Client: An arginine near the tail of my target, a cupin type-2 domain-containing protein, pairs with aspartates on a 93-residue helical minibinder.

Target: MQVQLIRSPKPTADGVSVEMIHSCQDMRVLLIQLSPGGEVPLATSSSSVSLQVVSGRCELVAGCEWVAAAAGTIWFYPPGEPFGVRATGEPATVLATYAPRP

Starting binder: GRRRRRRRRYRRRLRRVLRRFWRGSEEDEEDFREMMRKLERALDMIEEEFRDYEDDPDFYAFFVILILMGIPPDEAARLVREYFERRRRRRRQ

Consultant: That is target R101. Nearby lie target R28 and the nonpolar strand residues V18 and M20. Every structure and outcome here is computed, not measured.

Client: The first step is E30G+F62Q+I65M. Binder E30 grazes target R101, F62 rests on target A13, and I65 on target V18.

Consultant: The modelled interaction gets weaker, so the start remains the running best. The pose shifts, and M65 reaches target V16 and V18, but G30 and Q62 hold nothing steadily. Losing the aromatic ring may contribute.

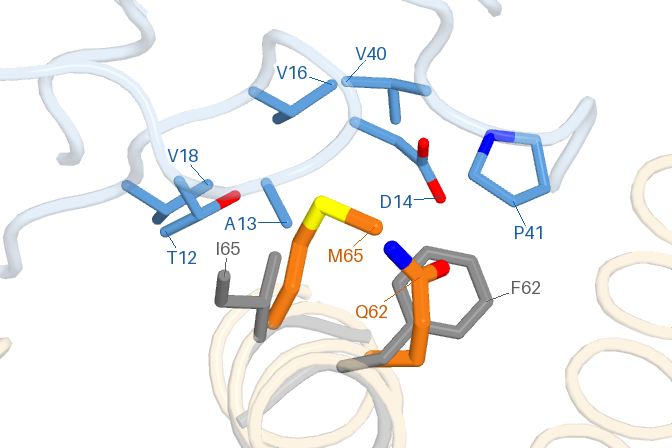
I65M and F62Q near target A13, V16 and V18, with old side chains gray, new ones orange and target residues blue. These views use one predicted model apiece and draw its polar contacts as dashes; only those that persist from model to model count as bonds in the text.

Client: What about R20L? This helix 1 arginine only brushes target P11.

Consultant: The modelled interaction stays about level, and the substitution is dropped. Leucine settles against target P11, apparently adding little.

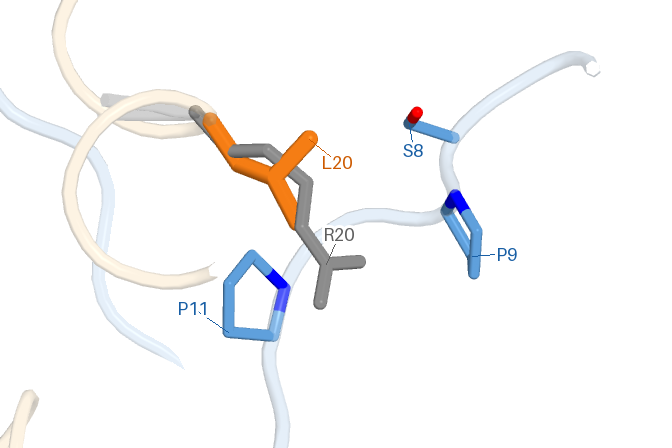
R20L beside target P9 and P11.

Client: And L68H? In helix 3, the leucine's backbone hydrogen-bonds to target R28.

Consultant: The modelled interaction gets far weaker, and the binder cannot be placed reliably. Polar histidine probably suits the nonpolar surroundings poorly.

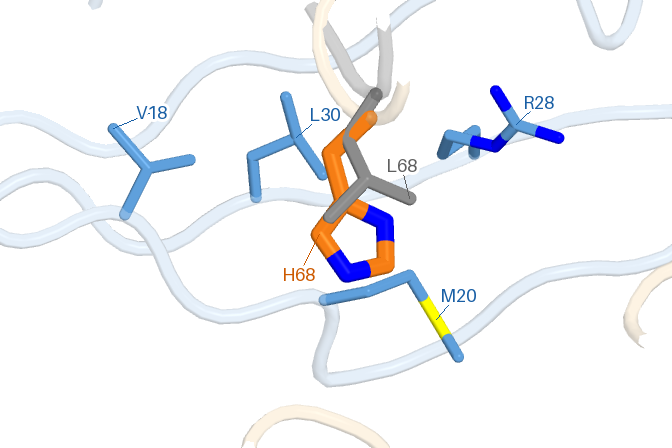
L68H among target V18, M20, R28 and L30.

Client: Take F21M+M35L+G70I. Binder F21 lies against target V18, M35 skims target R28 and P102, and loop residue G70 skims target T44, S45, Y98 and P102.

Consultant: That weakens the modelled interaction. M21 bonds backbone to backbone with target M20, but the binder shifts, losing hydrogen bonds to target R28 and P102. Bulk at 70 may displace it, though nothing is isolated.

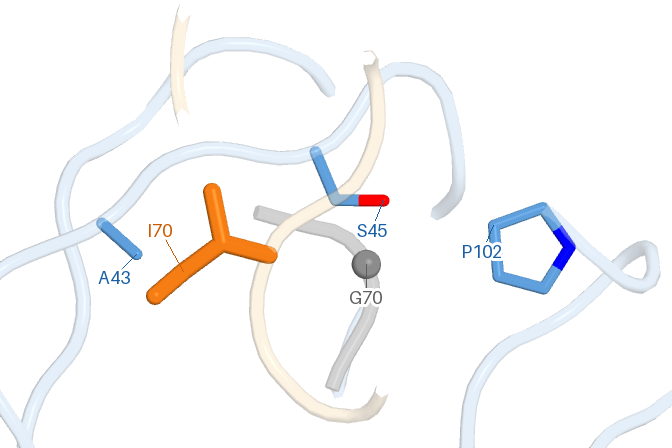
G70I near target A43, S45 and P102.

Client: How does E30W+G70E fare? Both make only glancing contacts, E30 with target R101 and G70 around target Y98.

Consultant: The modelled interaction comes out weaker. W30 leans on target R101 and E70 forms a salt bridge with target R28, yet the binder moves and loses those same hydrogen bonds. The new contacts seem not to repay that.

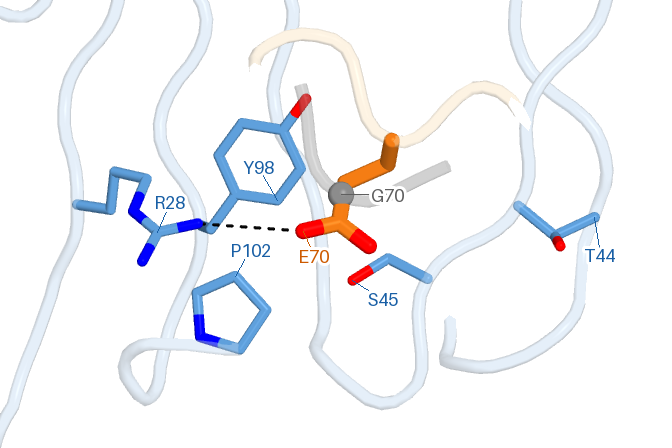
G70E beside target R28, Y98 and P102.

Client: Consider D28E+L68M. Binder D28 has a salt bridge to target R101, and L68 its backbone bond to target R28.

Consultant: There is no real change in the modelled interaction, so neither is kept. M68 adds contact with target M20 while E28 loses the salt bridge; the effects may cancel.

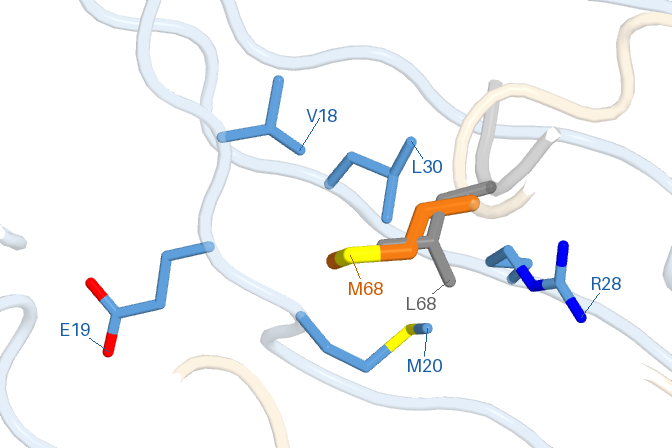
L68M near target V18, M20 and R28.

Client: What of R23H+D31P+G70S? Binder R23 grazes target K10, G70 touches lightly, and D31 engages target S23, R28 and R101.

Consultant: The modelled interaction becomes much weaker, with no dependable pose. Proline removes the charge and may distort helix 2, but the other substitutions could share the blame.

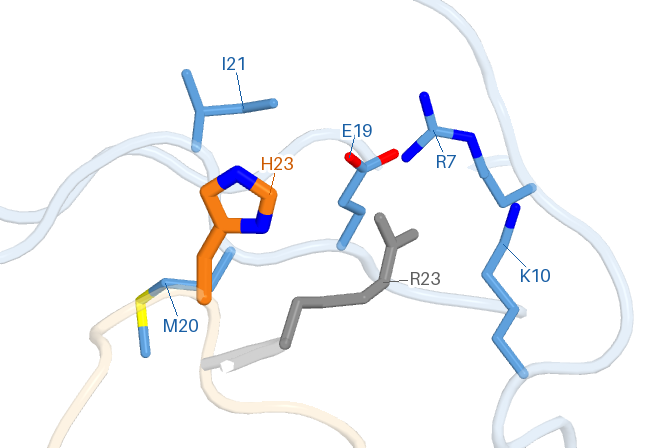
R23H, laid onto the earlier design's pose, near target R7, K10 and E19.

Client: And G70Y alone, at the glycine skirting target S45 and Y98?

Consultant: The modelled interaction is far weaker, and placement becomes uncertain. This loop probably lacks room for a ring, or needs glycine's backbone freedom.

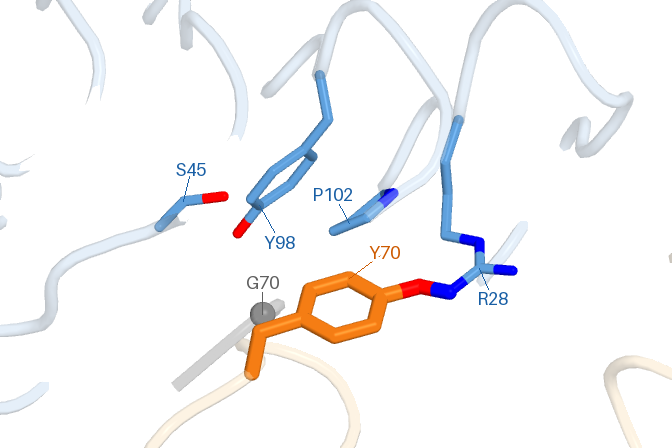
G70Y among target R28, S45, Y98 and P102.

Client: Next is D31E+F62W. Binder D31 pairs with target R28 and R101, and F62 meets target A13.

Consultant: The modelled interaction gets stronger, making this the running best. E31 preserves the aspartate's contacts, while W62 spans target A13, V16 and P41. The broader ring plausibly helps, though neither substitution is tested alone.

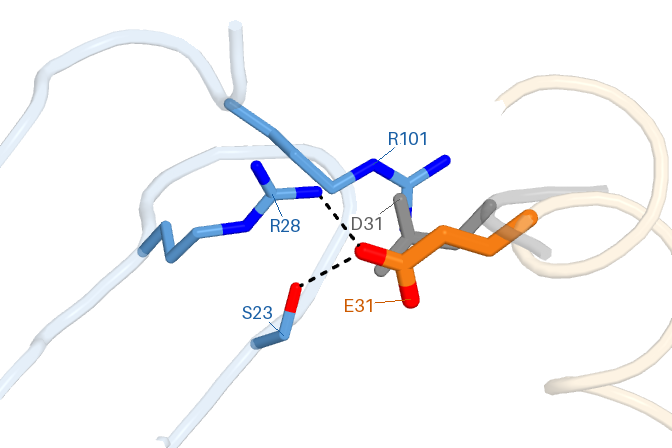
D31E with target S23, R28 and R101.

Client: What does L68M do here, replacing the leucine whose backbone bonds to target R28?

Consultant: It strengthens the modelled interaction and is carried forward. In a shifted pose, methionine keeps that bond and covers target V18 and M20, suggesting a flexible nonpolar chain fits well. Earlier, D28E or the different background may have masked this.

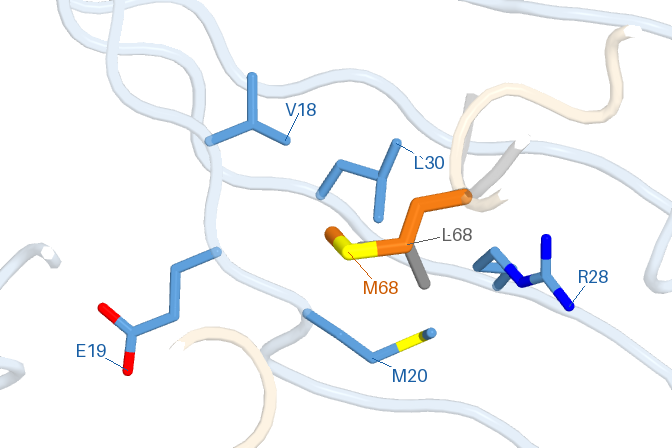
L68M beside target V18, M20 and L30.

Client: How about Y83F+R90G in helix 4? Binder Y83 hydrogen-bonds to target D14, which R90 just brushes.

Consultant: The modelled interaction holds about steady, and the running best stands. Both positions let go, but binder W62 and R87 engage target D14, perhaps compensating.

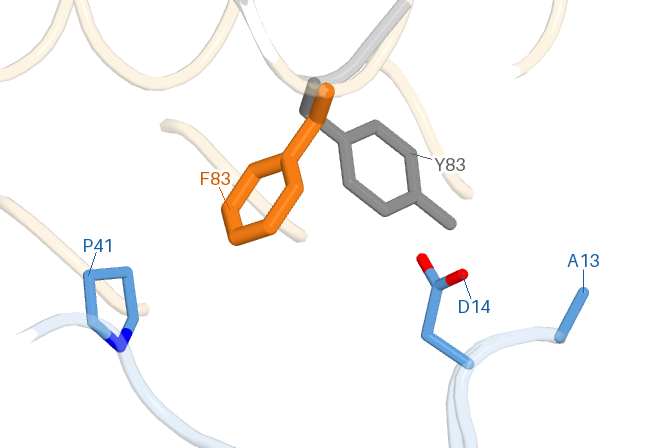
Y83F near target A13, D14 and P41.

Client: And F21M+D58S? Binder F21 contacts target P9 and M20, while D58 contacts target T12 and A13.

Consultant: The modelled interaction is essentially unchanged, so both are set aside. M21 retains the backbone bond to target M20, which needs no ring, and S58 still meets target A13.

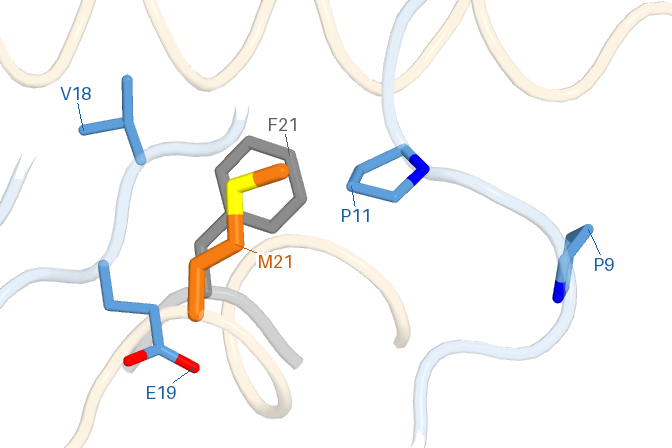
F21M near target P9, P11 and V18.

Client: Then G24L+G70K? These loop glycines lightly touch the target, G24 at M20 and G70 at R28 and P102.

Consultant: A far weaker modelled interaction results, without a trustworthy pose. Lysine may crowd the loop and repel target R28, though L24 could also hurt.

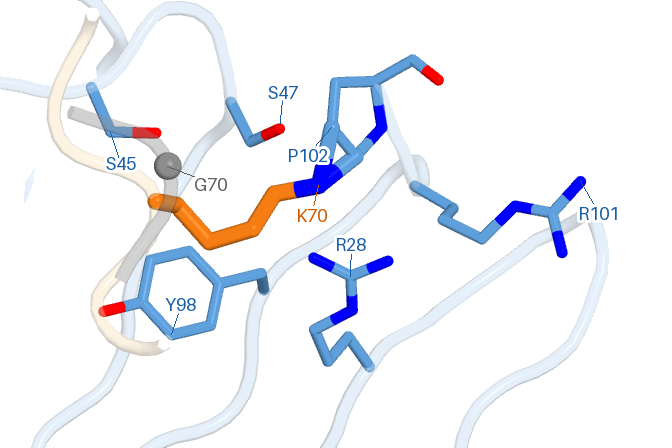
G70K among target R28, Y98 and R101.

Client: What follows from G24H+M35F+W62T? Binder G24 and M35 adjoin target M20, and W62 covers target T12, V16 and P41.

Consultant: The modelled interaction weakens sharply. Neither H24 nor T62 keeps a lasting contact, and binder R23 approaches the like-charged target R7. Losing tryptophan's surface is one likely cause.

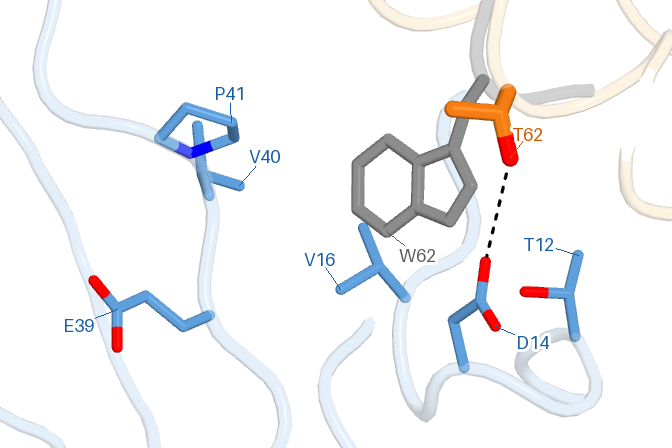
W62T near target T12, V16 and P41.

Client: Take M35L+I71T. Binder M35 rests against target M20, and loop residue I71 against target A43.

Consultant: Together they make the modelled interaction stronger and join the running best. The pose shifts, L35 makes little contact, and T71 hydrogen-bonds to the backbone of target T44. A small polar group may suit that loop, but its share is unresolved.

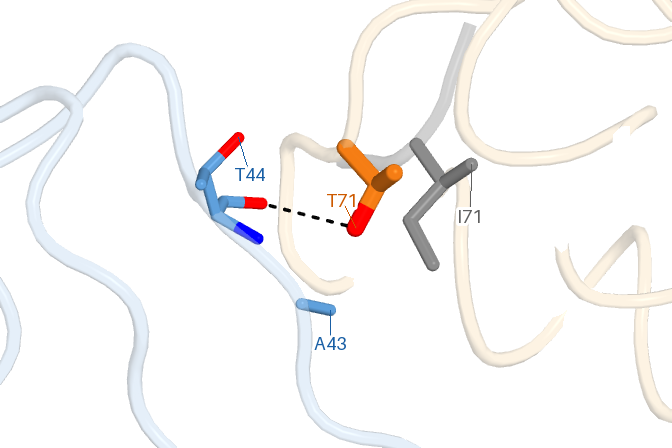
I71T beside target A43 and T44.

Client: And F21V? The ring now touches target P11, V18 and M20.

Consultant: The modelled interaction gets weaker. Valine keeps target P11 and bonds to the M20 backbone, while the binder loses bonds to target S45 and S46. Shortness or branching may matter, since methionine is tolerated here.

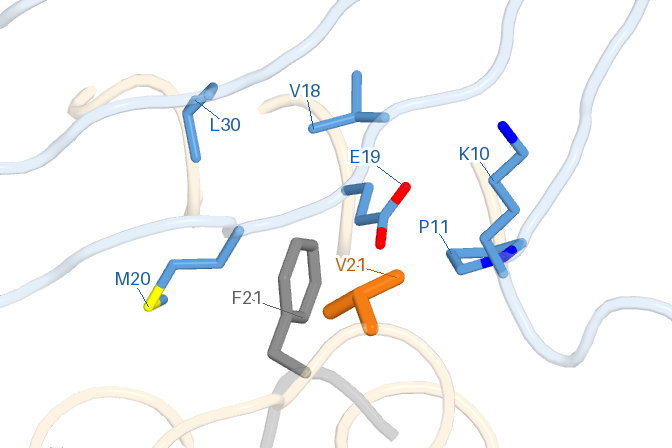
F21V near target P11, V18 and M20.

Client: What about F21M+R23P+L66F? Binder F21 has those same contacts, R23 lies on target P9, and L66 grazes target A43.

Consultant: The modelled interaction grows stronger, and all three are kept. M21 meets target P9 and the M20 backbone, P23 meets target E19, and F66 covers target P41 and A43. Added packing may explain it, but no single substitution earns the credit.

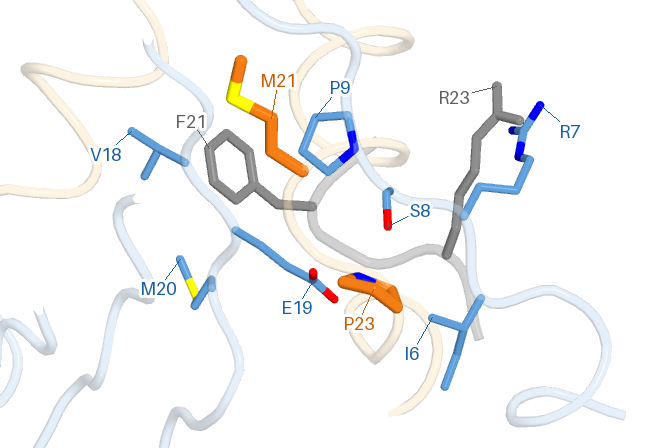
R23P and F21M near target P9, E19 and M20.

Client: Which design is best overall?

Consultant: That one, carrying F21M+R23P+D31E+M35L+F62W+L66F+L68M+I71T. Its modelled interaction is far stronger than the start's, and its interface is confidently predicted.

Final binder: GRRRRRRRRYRRRLRRVLRRMWPGSEEDEEEFRELMRKLERALDMIEEEFRDYEDDPDFYAWFVIFIMMGTPPDEAARLVREYFERRRRRRRQ

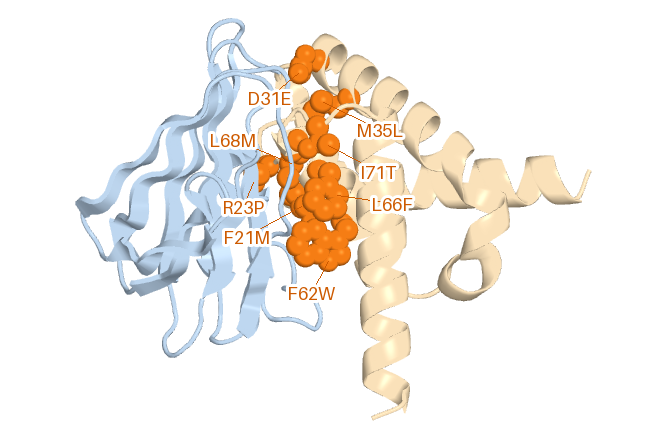
The final complex, with the target pale blue, the binder pale orange and side chains differing from the start as orange spheres.

Client: What does this target want from a binder?

Consultant: The predictions favor a nonpolar face on binder helix 3: aromatics at 62 and 66 around target P41, isoleucine at 65 over target V18, and methionines at 68 and 69 against target M20 and Y98, respectively. Only L68M shows a gain in isolation.

Around that face, they favor acids at binder 28 and 31 facing the target's arginines, a long nonpolar residue at 21 whose backbone pairs with target M20, and hydrogen-bonding side chains at 71 and 75 for target T44.

They disfavor histidine at binder 68, valine at 21 and tyrosine at 70, where every variant without glycine fares worse. Proline at 31, smaller polar residues at 62 and replacements for binder G24 also look risky, though that evidence comes only from combined substitutions.